# Designing a minibinder against a WXG100 protein

The target is a WXG100 family type VII secretion target from an Actinomycetales bacterium.

Target sequence: MAGWVGMNLMQCRGSSEKLGAQIKSLQGILNNLDTEVTTIDKSWNGDDSVLFVNNWRNKDRAEVQDAIRFLTDMKTKLDAEIAEQARASR

Starting binder: DKLDAKKFEKMFDEKGYGDDPSSMLAVIIAFLIDILKFIKERLKEFKENHQDNINDIVEELDEALDVLEEKLKEIKKAIKKKKKKKKKKKKKS

Modelled complex:
């Protein structure tokens, strides 16, 4: 058991915890980007900036947020499976 | 183009990945990589409009991608070795 190269349940649990931190960091990146987009909207009124700001706010951000919801849901299912296999000693 | 969460959900459910934590983890990491690449591509277009303060975000995305792609390689290698170990046991019996 110790020194096994494959992914055991303890390694999977540790990786899931790091994945959770990465998801949180991703949400932080999304918030920072939204702040920068708002700063540009106030400071820069060129046509290029208006198009980019509108596309991000009205489309891309929502797609990322939906993807994060699915990612979180999949992680919840992973955590449940890890817990189930730990209880069953599988 | 677009993030296709349904594709990854389908992969997660369809191939029995939902009952093997290593395989489930691989699909989740692959989807996270897709999300980060999507954001990076959008930021690349934005960066070309000379917003230097976006560089730190792109750098953070690159660092995260490097770590995740390496972890994904490790998981795939482990899955492959697990299959070889089972075949070796079966062959010996």
């Amino acid at each position: 058991m110790a020194g096994w190269v494959g992914m055991n349940l303890m390694q999977c649990r540790g990786s899931s915890e790091k994945l959770g931190a990465q998801i949180k960091s991703l949400q932080g990146i999304l918030n920072n980007l939204d702040t920068e987009v708002t700063t540009i909207d106030k400071s820069w009124n060129g046509d290029d900036s208006v198009l980019f700001v509108n596309n991000w706010r009205n489309k891309d951000r929502a797609e990322v947020q939906d993807a994060i919801r699915f990612l979180t849901d999949m992680k919840t299912k992973l955590d449940a499976e890890i817990a189930e296999q730990a209880r069953a000693s599988r | 183009d677009k993030l296709d969460a349904k594709k990854f959900e389908k992969m997660f459910d369809e191939k029995g990945y939902g009952d093997d934590p290593s395989s489930m983890l691989a699909v989740i990491i692959a989807f996270l990589i897709d999300i980060l690449k999507f954001i990076k591509e959008r930021l690349k277009e934005f960066k070309e409009n000379h917003q230097d303060n976006i560089n730190d975000i792109v750098e953070e995305l690159d660092e995260a991608l490097d770590v995740l792609e390496e972890k994904l390689k490790e998981i795939k290698k482990a899955i492959k070795k697990k299959k070889k170990k089972k075949k070796k046991k079966k062959k010996k019996s």

All structures and binding effects here are computed, not measured.

## Step 1: Glu9Lys and Ile35Met

With lysine in place of Glu9 and methionine in place of Ile35, the binder is predicted to bind more weakly than its parent, the starting design. Met35 reaches further, adding the target's Ile68 and Leu71, but Lys9 sits near the target's Lys77. Repulsion between those positive charges may outweigh the extra packing.

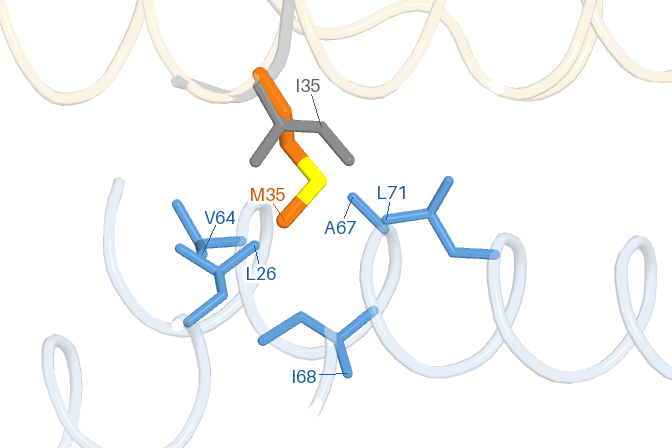
Methionine in place of Ile35 near Leu26, Ala67 and Leu71, with the old side chain gray, the new one orange and target residues blue. Here and below, any dashes link polar atoms that lie close in one sampled model; some don't hold up in repeat predictions, and the text doesn't count them.

## Step 2: Glu9Asp and Phe46Gln

Aspartate in place of Glu9 and glutamine in place of Phe46 leave predicted binding about the same, so the parent stays. Asp9 keeps the negative charge and still touches the target's Phe70. Gln46 holds on to the target's Phe52 but loses Ile40.

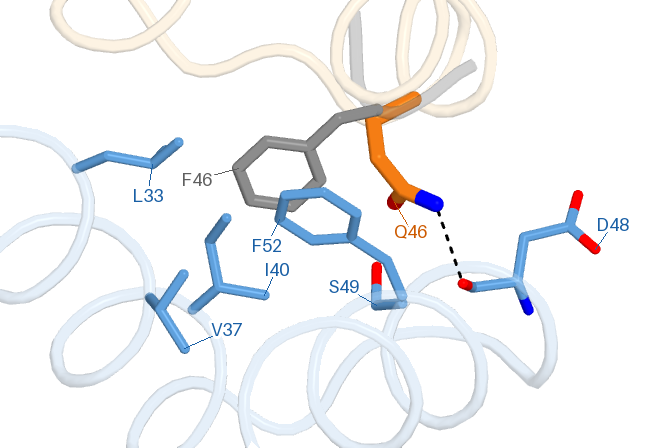
Glutamine in place of Phe46, near the target's Ile40 and Phe52.

## Step 3: Ile35Val and Asn49Phe

Given valine in place of Ile35 and phenylalanine in place of Asn49, the design is predicted to bind more tightly and becomes the parent. Val35 still meets the target's Leu26 and Ala67. Where Asn49 had no lasting partner, Phe49 nestles among the target's Ile40, Trp44, Ser49 and Phe52, and nearby binder Phe46 picks up the target's Trp56. Covering this largely hydrophobic patch plausibly helps, though the swaps come together.

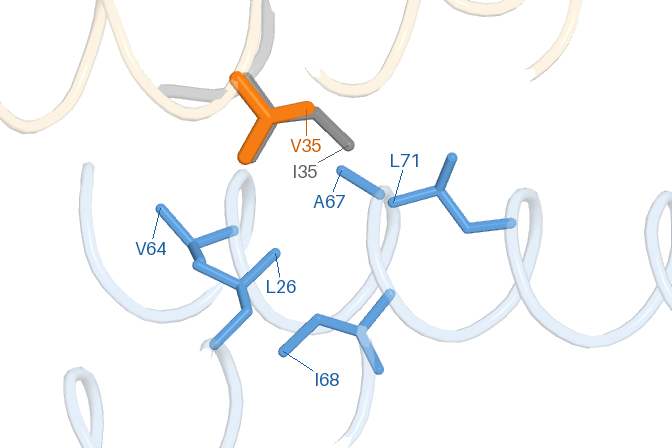
Valine in place of Ile35, near the target's Leu26 and Ala67.

## Step 4: Ile39Glu and Lys71Arg

Glutamate in place of Ile39, with arginine in place of Lys71, is predicted to bind far more weakly. Arg71 preserves the hydrogen bond to the target's Ser15. Glu39 still touches the target's Val64, but brings a charge into oily surroundings, where shedding water is probably costly.

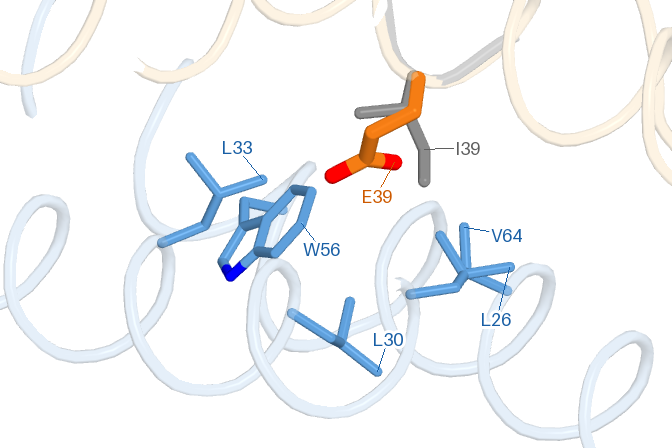
Glutamate in place of Ile39, with the target's Leu26, Leu33, Trp56 and Val64.

## Step 5: Val35Ile and Glu45Leu

Isoleucine in place of Val35 and leucine in place of Glu45 make no real difference to predicted binding, and neither is kept. Ile35 adds the target's Leu71, while Leu45 touches the target's Phe52 as glutamate did. Either branched side chain seems to suit position 35, pointing toward Phe49 as the source of the earlier gain.

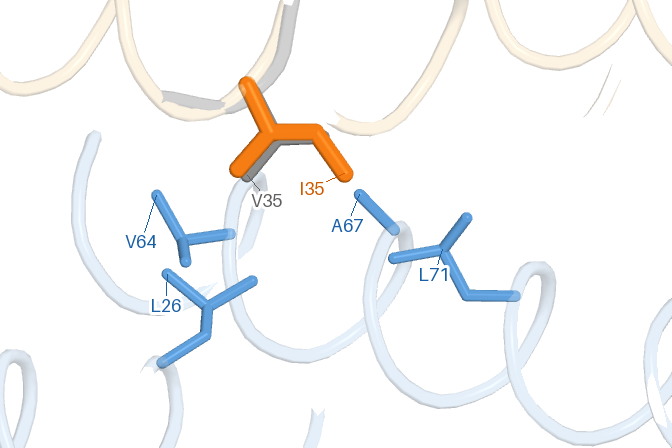
Isoleucine in place of Val35, near the target's Leu26, Ala67 and Leu71.

## Step 6: Leu3Asn and Asn53Arg

This step puts asparagine in place of Leu3 and arginine in place of Asn53, and is predicted to bind much more weakly. Arg53 trades a hydrogen bond with the target's Glu36 for a salt bridge. Asn3, however, lets go of the target's Glu63, and binder Asp1 now lies near that like charge. An exposed salt bridge may be too little compensation.

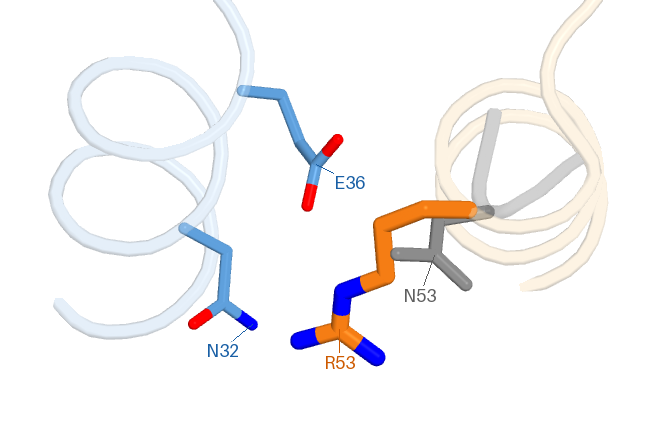
Arginine in place of Asn53, beside the target's Asn32 and Glu36.

## Step 7: Glu60Arg and Ala78Pro

Predicted binding holds steady with arginine in place of Glu60 and proline in place of Ala78, so the parent is retained. Arg60 stays against the target's Ile29 but drops the hydrogen bond to Ser25. Pro78 loses the target's Gly6 and only grazes Gly3. Neither lost contact appears essential.

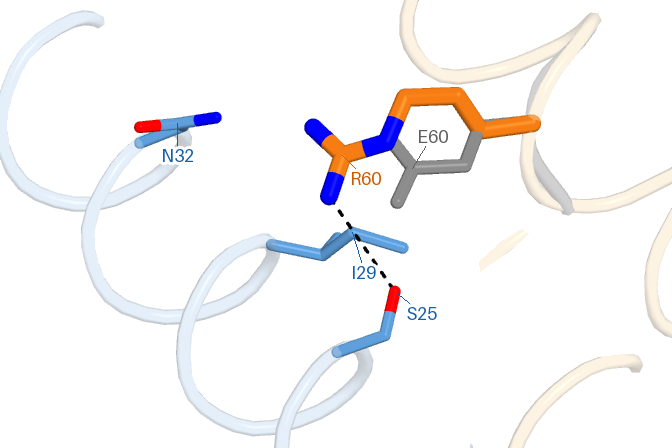
Arginine in place of Glu60, near the target's Ser25, Ile29 and Asn32.

## Step 8: Met24Lys and Glu60Leu

A design with lysine in place of Met24 and leucine in place of Glu60 is predicted to bind more weakly. Lys24 forms a salt bridge with the target's Glu81 but abandons Lys77 and Leu78, and Leu60 finds no stable partner. Methionine's broader nonpolar contact may be worth more than the charge pair.

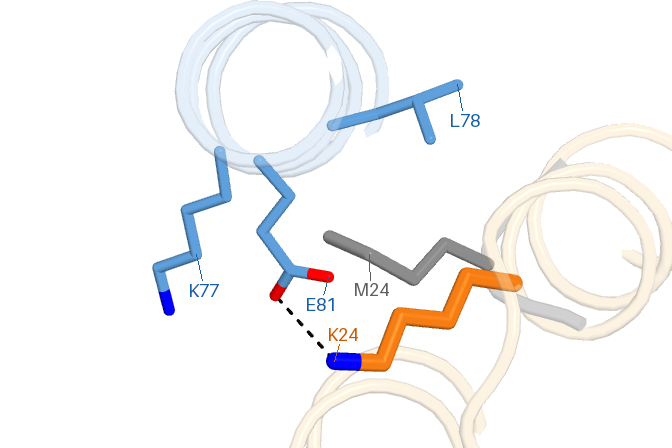
Lysine in place of Met24, with the target's Lys77, Leu78 and Glu81.

## Step 9: Phe31Met and Leu61Tyr

Methionine in place of Phe31 and tyrosine in place of Leu61 give a binder predicted to bind far more weakly. Met31 exchanges the target's Ala67 for Phe70, and binder Val35 also loses Ala67. Tyr61 rests more firmly on the target's Ile29 than leucine did. The ring at 31 may fit better, but the contacts hardly explain so large a drop.

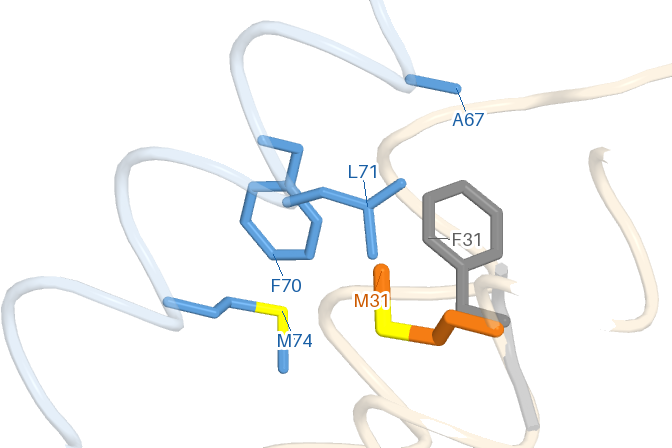
Methionine in place of Phe31, among the target's Ala67, Phe70, Leu71 and Met74.

## Step 10: Arg42Ile and Phe46Leu

With isoleucine in place of Arg42 and leucine in place of Phe46, the design is expected to bind more weakly. Ile42 reaches the target's Phe52 and Trp56 but cannot keep the salt bridge to Asp60. The smaller Leu46 gains the target's Ile40 while losing Leu33, Glu36, Val37 and Trp56. Either loss could matter.

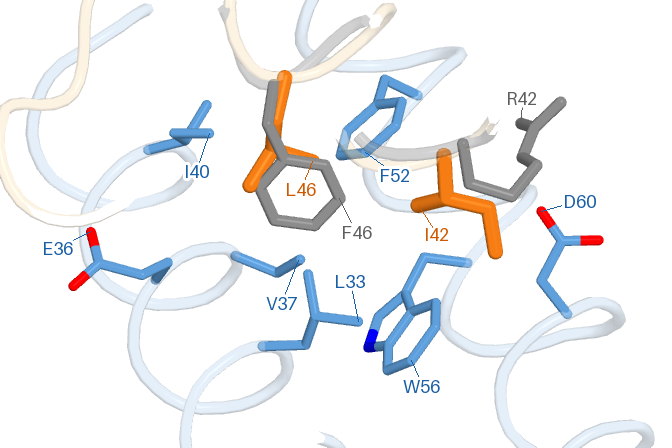
Isoleucine in place of Arg42 and leucine in place of Phe46, near the target's Phe52, Trp56 and Asp60.

## Step 11: Phe8Tyr and Val67Ile

Tyrosine in place of Phe8, alongside isoleucine in place of Val67, is predicted to bind more tightly, and both swaps carry forward into the new parent. Neither position touches the target consistently, before or after, so direct contacts don't explain this. Elsewhere, binder Phe49 gains a backbone hydrogen bond to the target's Trp44, perhaps through a subtle repacking.

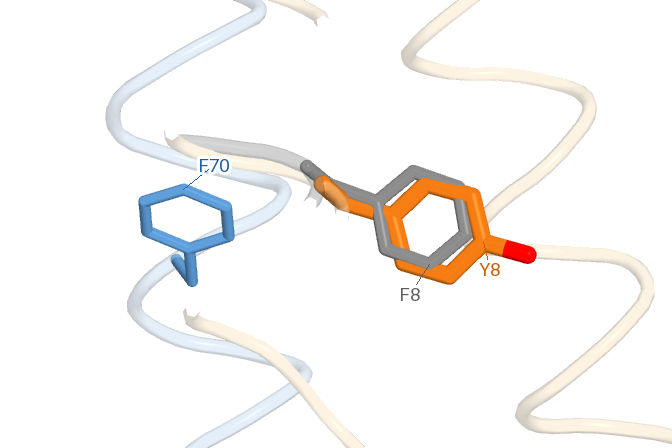
Tyrosine in place of Phe8, with the target's Phe70.

## Step 12: Arg42Val and Ile57His

The binder is predicted to bind more weakly with valine in place of Arg42 and histidine in place of Ile57. His57, like isoleucine, only brushes the target. Val42 touches the target's Trp56 and Asp60, but the salt bridge disappears again, suggesting that added nonpolar contact does not replace it.

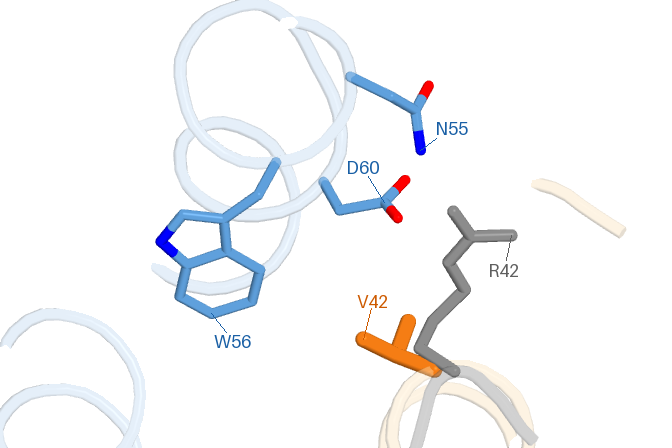
Valine in place of Arg42, near the target's Trp56 and Asp60.

## Step 13: Phe31Tyr and Asn53Glu

Next come tyrosine in place of Phe31 and glutamate in place of Asn53, a pair predicted to bind more weakly. Tyr31 keeps the ring's partners and adds the target's Phe70, though its hydroxyl may sit poorly among them. Glu53 turns a hydrogen bond with the target's Glu36 into a likely repulsion between acids.

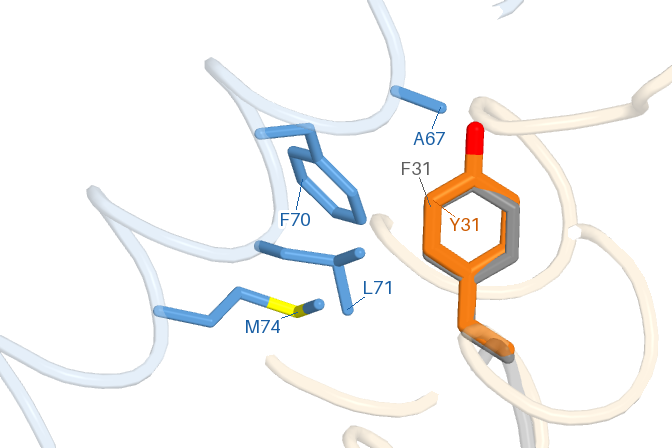
Tyrosine in place of Phe31, among the target's Ala67, Phe70, Leu71 and Met74.

## Step 14: Phe12Leu and Phe31Trp

Carrying leucine in place of Phe12 and tryptophan in place of Phe31, the design is predicted to bind more weakly. Leu12 keeps the target's Met74 but no longer reaches Lys77. Trp31 gains the target's Phe70 while losing Ala67 and Met74, so a larger ring does not seem to fit better.

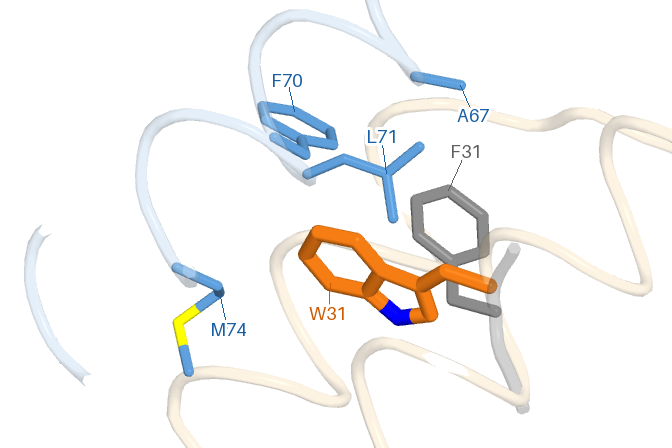
Tryptophan in place of Phe31, with the target's Ala67, Phe70, Leu71 and Met74.

## Step 15: Leu3Lys and Leu43Arg

Lysine in place of Leu3 and arginine in place of Leu43 yield a design predicted to bind much more weakly. The leucines lay against the target's Glu63 and Val64, and its Leu33, respectively. Neither replacement finds a lasting contact, and the binder shifts on the target, suggesting that one or both leucines help anchor it.

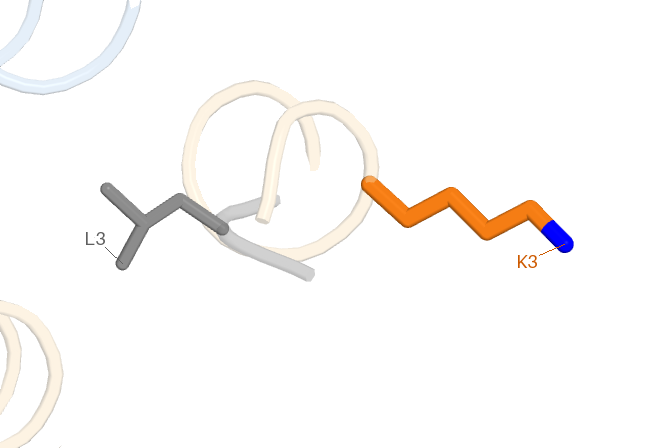
Lysine in place of Leu3, with the old binder overlaid on the new pose and no target residue close enough to draw.

## Step 16: Lys2Asn and Phe49Leu

With asparagine in place of Lys2 and leucine in place of Phe49, the binder is expected to bind more weakly. Asn2 removes a positive charge near the target's Lys59, which ought to help. But Leu49 touches only the target's Asp48, giving up the whole patch around Trp44. Hydrophobicity alone seems insufficient without the ring's shape.

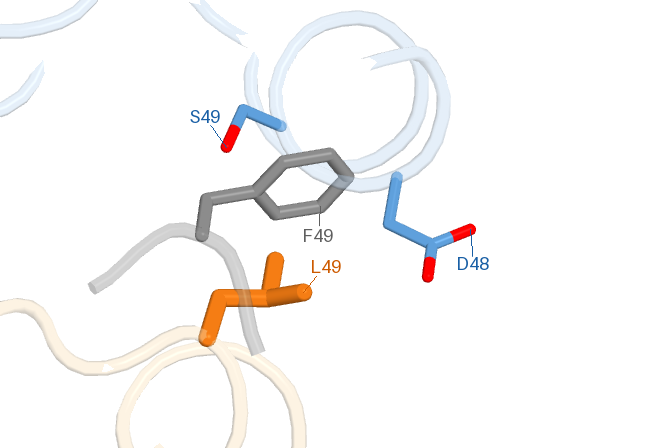
Leucine in place of Phe49 near the target's Asp48 and Ser49, with the old binder overlaid on the new pose.

## Step 17: Phe31Arg and Arg42Tyr

Arginine in place of Phe31, with tyrosine in place of Arg42, is predicted to bind far more weakly. Arg31 brings charge to a hydrophobic site and keeps only the target's Leu71. Tyr42 hydrogen bonds to the target's Asp60 and Trp56 backbone, but forfeits the salt bridge. Both swaps may contribute.

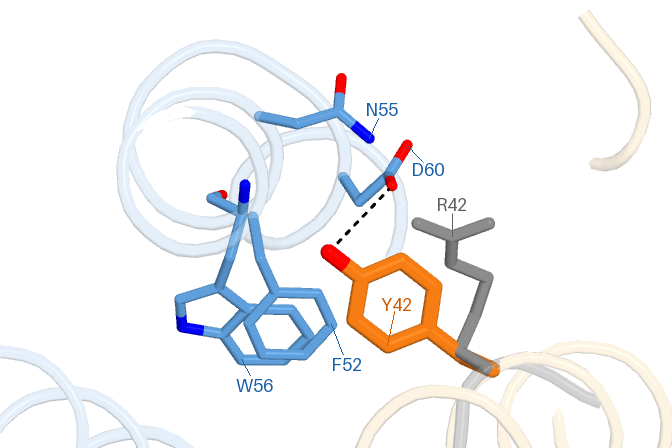
Tyrosine in place of Arg42, near the target's Phe52, Trp56 and Asp60.

## Step 18: Pro21Arg and Ile54Thr

Given arginine in place of Pro21 and threonine in place of Ile54, the design is predicted to bind much more weakly. Arg21 adds the target's Trp4 and Glu81, while Thr54 loses faint contacts with the target's Leu33 and Glu36. The binder's Phe46 and Phe49 also slip off the target's Trp56 and Trp44. Proline may help by shaping the start of the second helix, though that is conjecture.

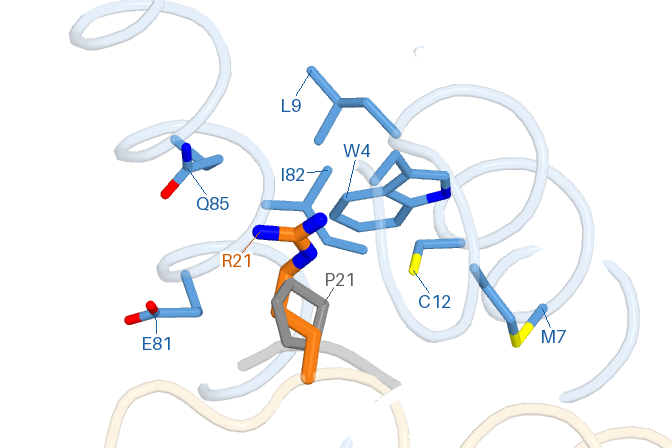
Arginine in place of Pro21, near the target's Trp4, Cys12, Glu81 and Ile82.

## What this target wants

The best design comes from step 11. It carries Tyr8, Val35, Phe49 and Ile67, and is predicted to bind far more tightly than the starting binder.

Final binder: DKLDAKKYEKMFDEKGYGDDPSSMLAVIIAFLIDVLKFIKERLKEFKEFHQDNINDIVEELDEALDILEEKLKEIKKAIKKKKKKKKKKKKKS

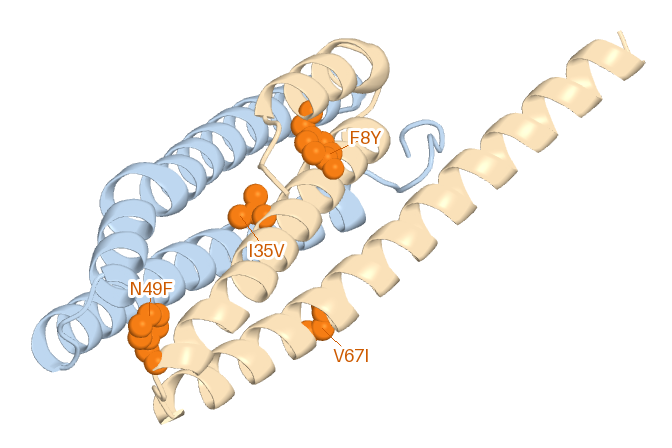
The final complex, with the target pale blue, the binder pale orange and side chains that differ from the start as orange spheres.

The predictions favor a hydrophobic stripe along the binder's second helix: Met24, Leu25, Ile28, Phe31, Leu32, valine or isoleucine at 35, Phe38, Ile39 and Leu43. Phenylalanine looks best at 31, against the target's Ala67, Leu71 and Met74, and at 49, against its Ile40, Trp44 and Phe52. Binder Phe46 adds broad contact once Phe49 is present.

Around that stripe, the models favor binder Arg42 paired with the target's Asp60, a neutral hydrogen bonder at 53 facing its Glu36, and keeping the binder's Leu3 and Pro21. They disfavor new charges at 24, 31, 39 or 43, and like charges facing the target's Glu36 or Lys77. Because the swaps come in pairs, each single-position preference remains an inference.